Engineer: What surface does this minibinder cover on its target, the ester cyclase from Catellatospora bangladeshensis?

Target sequence: MTNDEVARNLQTMDELDFRAWNGADWHGSFARCHTDDVVVELHGQPRTHGIDEHIDAMKAIVDSAGGTPPQVASHPIAFGSGEWTCVVGEFEDGRRMVTIAKWRDGAIAEEHIWL

Starting binder sequence: EELVIIIRFRSKSPEERLQKLRELYEEVMEVLSEREDEIPSEDFRDFVKNVLENLRKLLRKLIRRR

Structure prediction before any mutation:
């Protein structure tokens, strides 16, 4: 993994949160940020396998939040090395999130989210 | 390998910057210390250790300026 590839993965994290999640673009940019076989662990929730299960789980969270995705306002600090990234996100309401992802071919293959 | 670090918050003073960085460090530490046994791979743990070590270095630099 080159430093350019790591930098592109960090840019894709920005696209994932600020465009795909914030805009609820599930079958467009959200799906494109992940591999088809992505494994996602939102800690406190059942693990999902594959992008379709992940989208369904995310839609369920948005539904429980009143139908609008809780908006990510910023990524104040982010890290990348090799196949991994770690991003701290801040929501508009001040809550923080930690996302650690493993990448394959410019898309997320393994994702861990802590709220 | 080398860790790419991007810092994107702004602060009005060095004190605010130190406090924000400390808060971000604590968030990462809390998450990872509570969940260490839930993360199965060695390369994941190596990456996280690298992240935490570099955050500690950044904090020490800011504290040492005092």

Analyst: It covers a largely hydrophobic face of the target's beta sheet, including I77, F79, W84, I100 and W114, plus V6, L10 and D14 on an adjacent helix. The 66-residue binder pairs its N-terminal strand with the backbone of target P76, A78 and G80, and lays two helices across the sheet. These structures and all the effects on binding are computed predictions, not measurements.

Engineer: What does R45Y do, in the binder's second helix?

Analyst: Predicted binding is improved, and this variant becomes the parent sequence. Neither arginine nor tyrosine keeps steady contact with the target, so the effect is probably indirect. Elsewhere, binder F9 gains a backbone hydrogen bond with target P76, and binder P40 and S41 settle against target E110 and W84, respectively. Binder R35 loses contact with target W114.

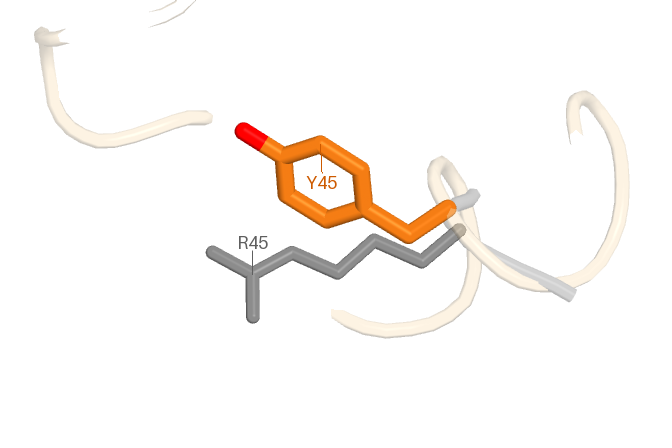
The R45Y site has no target residue near enough to draw; in close-ups, the old side chain is gray, the new one orange and target residues blue. Only one of the repeated predictions is pictured each time, with dashes for its possible hydrogen bonds; the text follows the consensus of the predictions, so the two can differ.

Engineer: And E1N, at the binder's N-terminus?

Analyst: Predicted affinity decreases sharply. The glutamate only grazes target S81, whereas the asparagine rests against target G82, and binder F9 loses its backbone hydrogen bond with target P76. These small shifts do not readily explain so large a drop.

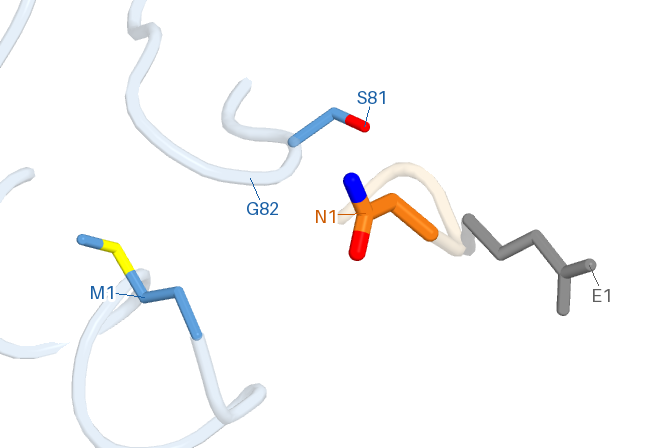
E1N is shown with target M1, S81 and G82.

Engineer: How does L55R fare, in the second helix?

Analyst: The modelled interface deteriorates greatly. Leucine lies against target F79, but arginine finds no lasting partner. Removing a nonpolar neighbor from that aromatic ring is a likely cause. Other contacts rearrange too: binder E27 gains a salt bridge to target R96, while binder D43 loses its hydrogen bond to target W84.

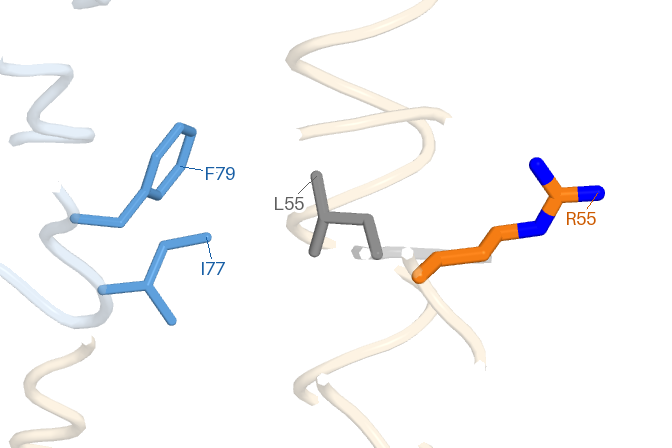
L55R appears beside target I77 and F79.

Engineer: What about I6E, in the binder's strand?

Analyst: Predicted affinity is much lower. Both side chains touch target L10, and the backbone hydrogen bond with target A78 remains. With the contacts preserved, chemistry is the probable explanation: a carboxylate is costly to shield from water, and a leucine offers it no polar partner in return.

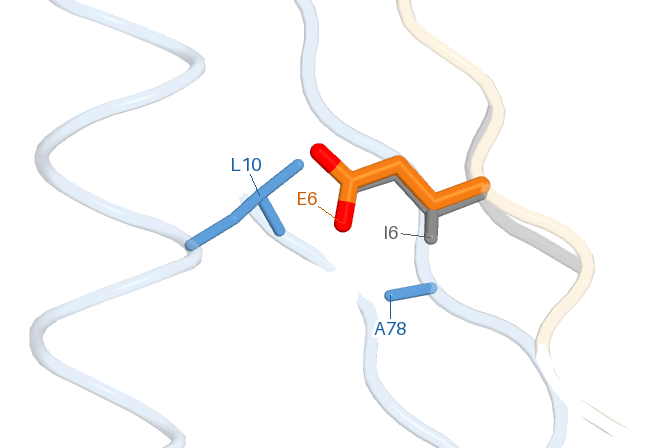
I6E is drawn with target L10 and A78.

Engineer: What happens with F44E, in the second helix?

Analyst: Predicted binding is greatly reduced. The phenylalanine nestles among target W84, I100, H112 and W114, and with glutamate the binder can no longer be placed reliably. That patch of rings and aliphatic carbon presumably needs a broad nonpolar partner, which a small charged side chain cannot supply.

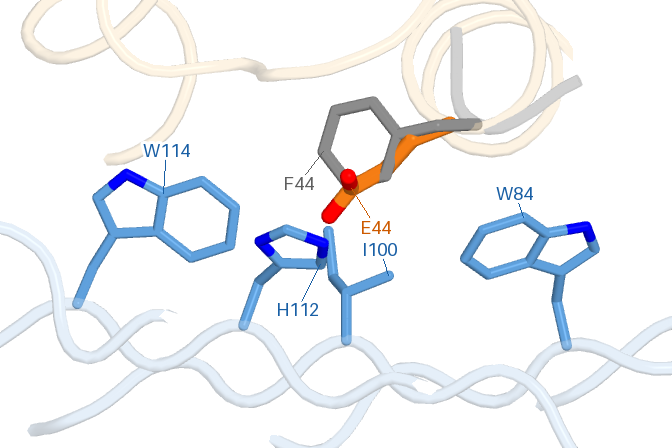
F44E is shown among target W84, I100, H112 and W114.

Engineer: And F44R, at the same position?

Analyst: Predicted affinity is again far lower than for the parent sequence. The binder's placement is uncertain, leaving no trustworthy arginine contacts to compare. Arginine can stack on tryptophan, but the loss with either charge suggests that this patch favors phenylalanine's uncharged ring.

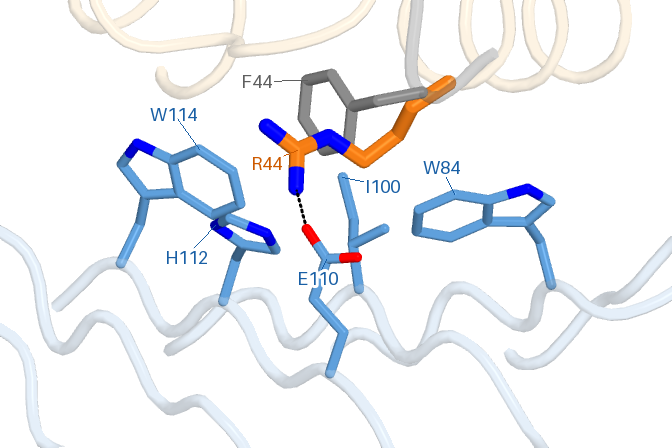
F44R is shown with target W84, I100, E110, H112 and W114.

Engineer: What does L24F do, in the first helix?

Analyst: The modelled interface improves, so the parent sequence now carries both R45Y and L24F. Phenylalanine meets the same target residues as leucine: P76, I77, V88 and R96. Its flat ring may fit that surface more closely. Elsewhere, binder L3 gains contact with target G80, and binder K20 gives up both a salt bridge to target E90 and a potentially repulsive approach to target R96.

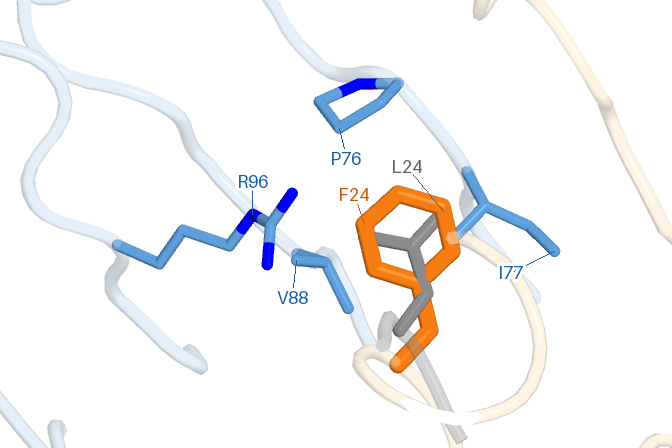
L24F appears with target P76, I77, V88 and R96.

Engineer: How about V48L, in the second helix?

Analyst: Predicted binding is reduced. Either side chain only brushes target I100, so the extra carbon adds little there. Binder V31 shifts from target I100 to V98, and binder E34 stops packing against target W114, suggesting that the longer side chain nudges the neighboring helix.

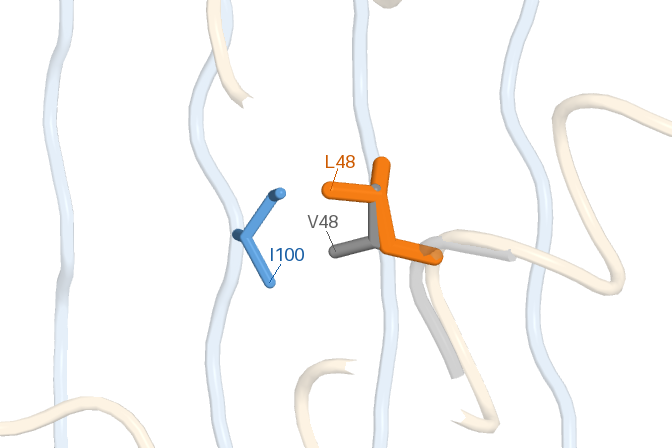
V48L is drawn beside target I100.

Engineer: What comes of V51A, a turn further along?

Analyst: Predicted affinity decreases steeply. Alanine still touches target F79, as valine does, but offers less nonpolar surface, which probably loosens the packing. Binder L3 and V31 also lose their respective contacts with target G80 and I100. Gains elsewhere, including a hydrogen bond from binder R35 to target H43, apparently do not compensate.

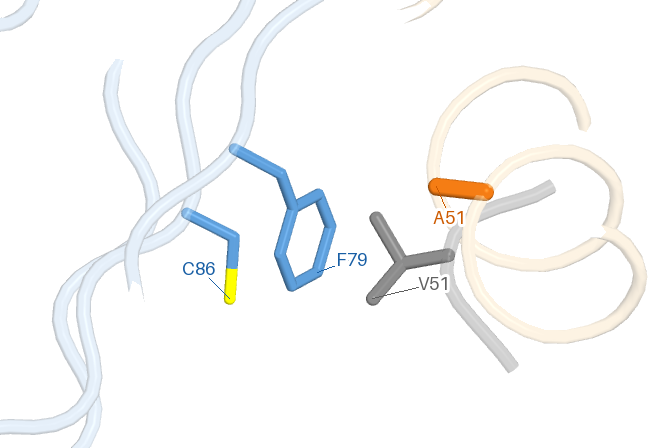
V51A is shown with target F79 and C86.

Engineer: And the mutation next door, L52I?

Analyst: Predicted binding is essentially unchanged, and the parent sequence keeps its leucine. Neither isomer has a persistent target contact, and the only addition is binder V31 meeting target V98. A similar hydrophobic side chain seems to be tolerated here.

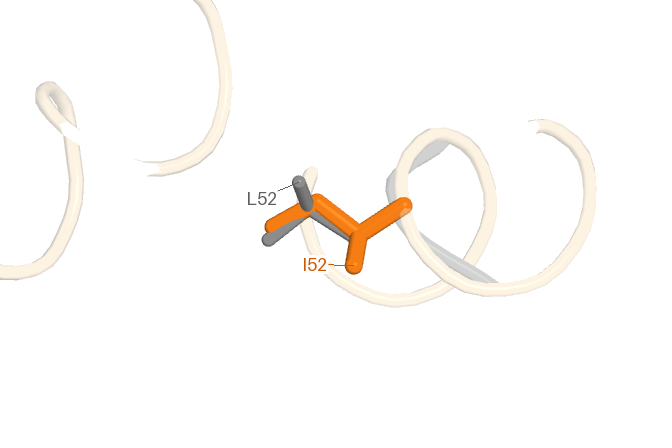
L52I is shown with no target residue close enough to draw.

Engineer: What is the effect of E27F, in the first helix?

Analyst: Predicted affinity is lower. Glutamate lies against target R96, while phenylalanine reaches target M97 and V98 as well. However, binder E23 loses its packing against target R96, and binder V31 moves from target I100 to V98. The ring may win its contacts at its neighbors' expense, and it also removes a negative charge near the target arginine.

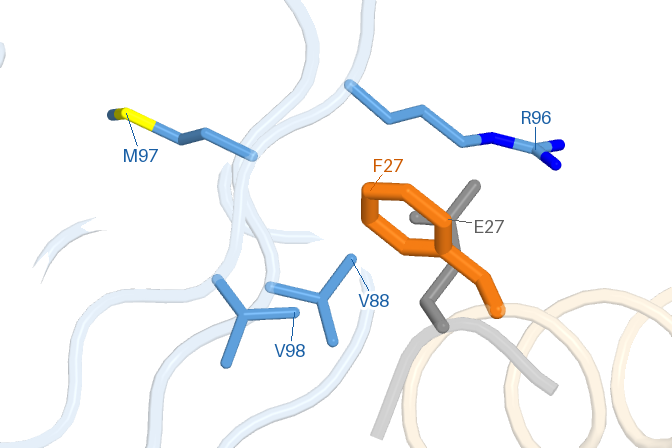
E27F appears with target V88, R96, M97 and V98.

Engineer: How does the F47E variant do, in the second helix?

Analyst: The modelled interface deteriorates severely. In the parent sequence, the ring spreads over target G80, S81, W84, T85, C86 and I100. With glutamate, no dependable binding arrangement emerges. The likely cost is twofold: the ring's broad packing is gone, and a charge would have to sit against an uncharged stretch of sheet.

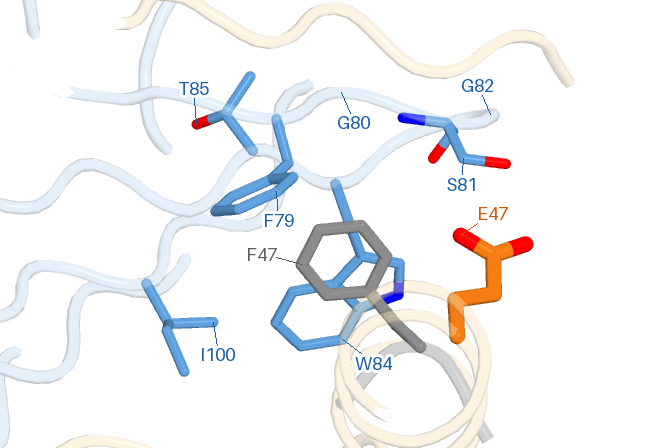
F47E, with the variant laid onto the parent sequence's pose, is shown with target F79, G80, S81, G82, W84, T85 and I100.

Engineer: What about D43L, near the start of that helix?

Analyst: Predicted binding is strongly reduced. Aspartate forms a salt bridge with target K102 and both touches and hydrogen-bonds to target W84, although it lies near the like charge of target E83. Leucine can make neither polar interaction, and the binder's position becomes uncertain. Those bonds appear to outweigh any repulsion.

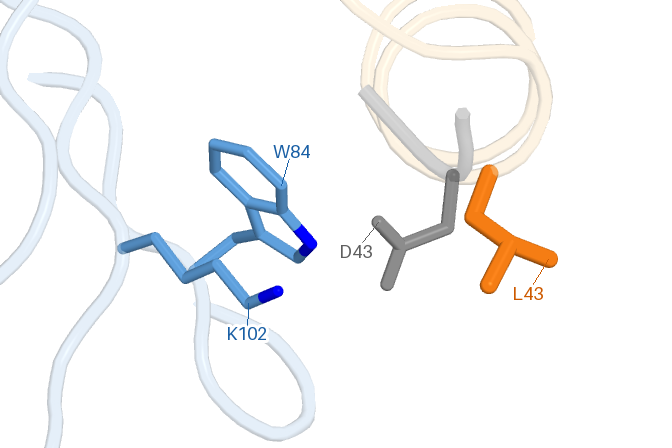
D43L is drawn with target W84 and K102.

Engineer: What does V4A do, in the strand?

Analyst: Predicted affinity is far lower. Valine sits against target V6 while its backbone pairs with target G80, and the alanine variant has no reliable docking geometry. Alanine is smaller and favors strands less than beta-branched valine does, so it may weaken both the packing and the pairing.

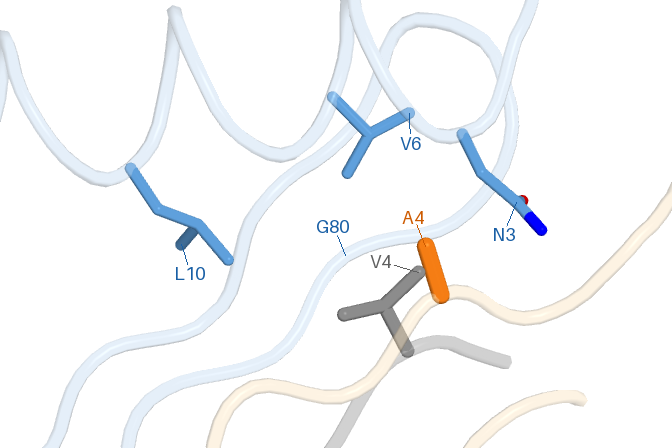
V4A is shown with target N3, V6, L10 and G80.

Engineer: Back in the first helix, what happens with F24W?

Analyst: Predicted affinity decreases by a wide margin. Tryptophan keeps phenylalanine's contacts with target I77 and V88, but leaves target P76 and R96 for F79. Binder V31 and E34 also lose their packing against target I100 and W114, though binder R35 gains a salt bridge to target E41. The indole seems too bulky to sit where phenylalanine does, implying that fit matters more than size alone.

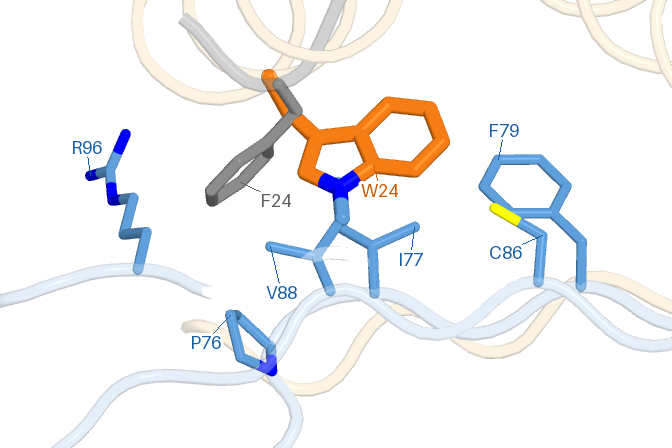
F24W appears among target P76, I77, F79, C86, V88 and R96.

Engineer: And F9W, in the loop after the strand?

Analyst: The modelled interface deteriorates sharply. Phenylalanine rests on target P76 and shares a backbone hydrogen bond with it, whereas tryptophan hardly reaches the proline and loses that bond. The larger ring may displace the loop, which would also fit the new hydrogen bond from binder R8 to the backbone of target H75.

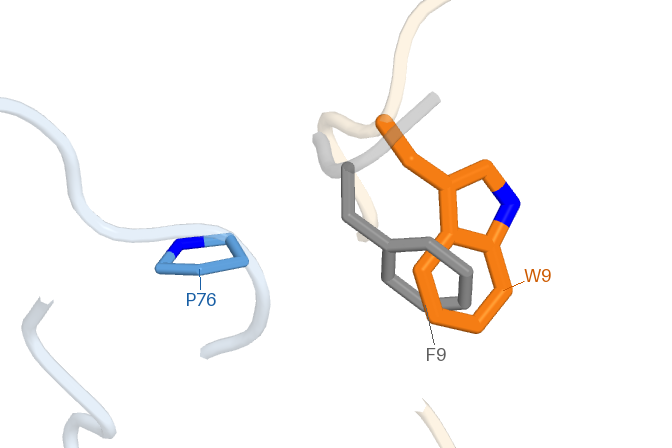
F9W is drawn beside target P76.

Engineer: How does F9R compare with the parent sequence?

Analyst: Predicted binding is much reduced. Where phenylalanine holds against target P76, the arginine variant is too uncertainly placed to assign contacts. Together with the tryptophan result, this suggests that the site favors a nonpolar ring of phenylalanine's size.

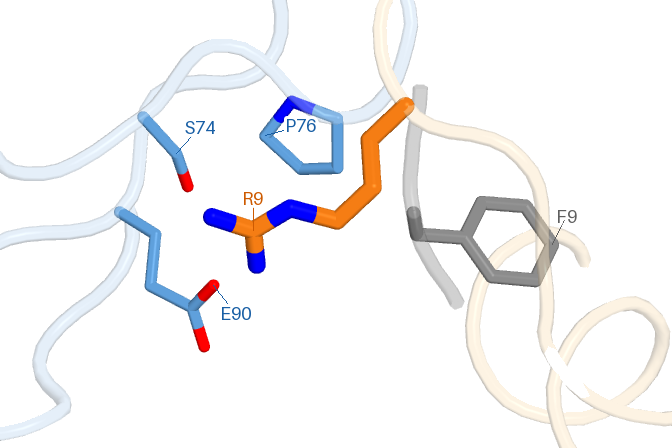
F9R is shown with target S74, P76 and E90.

Engineer: Which design comes out best overall?

Analyst: The variant carrying R45Y and L24F, whose predicted affinity is far higher than the starting binder's and whose interface is modelled with confidence.

Final sequence: EELVIIIRFRSKSPEERLQKLREFYEEVMEVLSEREDEIPSEDFYDFVKNVLENLRKLLRKLIRRR

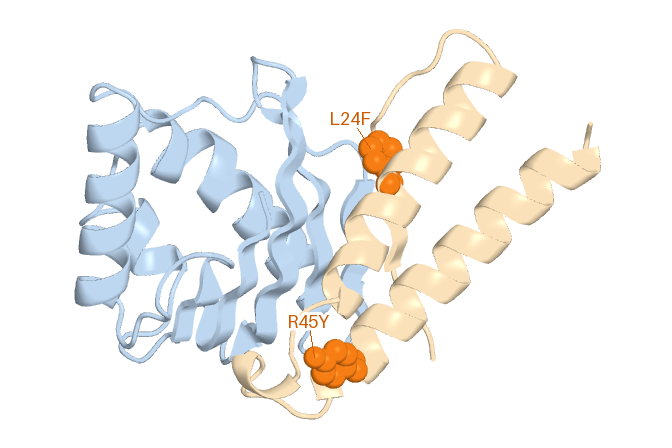
The whole final complex is shown with the target pale blue, the binder pale orange and the side chains changed by L24F and R45Y as orange spheres.

Engineer: So what does this target want from a binder?

Analyst: The predictions favor a strand paired with the target's sheet edge, with branched hydrophobic side chains at binder positions 4 and 6 facing target V6 and L10. They favor phenylalanine at binder position 9 against target P76, at 24 against target I77 and V88, and at 44 and 47 around target W84 and I100. Aliphatic binder V51 and L55 cover target F79.

Polar partners matter too: the predictions favor aspartate at binder position 43 for target W84 and K102, and glutamate over phenylalanine at 27, beside target R96. Tyrosine is preferred to arginine at binder position 45, though no direct contact explains why.

They disfavor charges at the hydrophobic positions, trimming binder V4 or V51 to alanine, and extra bulk such as tryptophan at 9 or 24 or leucine at 48. Asparagine at binder position 1 is also disfavored, for unclear reasons. Predicted binding is best when closely fitting nonpolar side chains cover the sheet and the polar bonds beside them stay intact.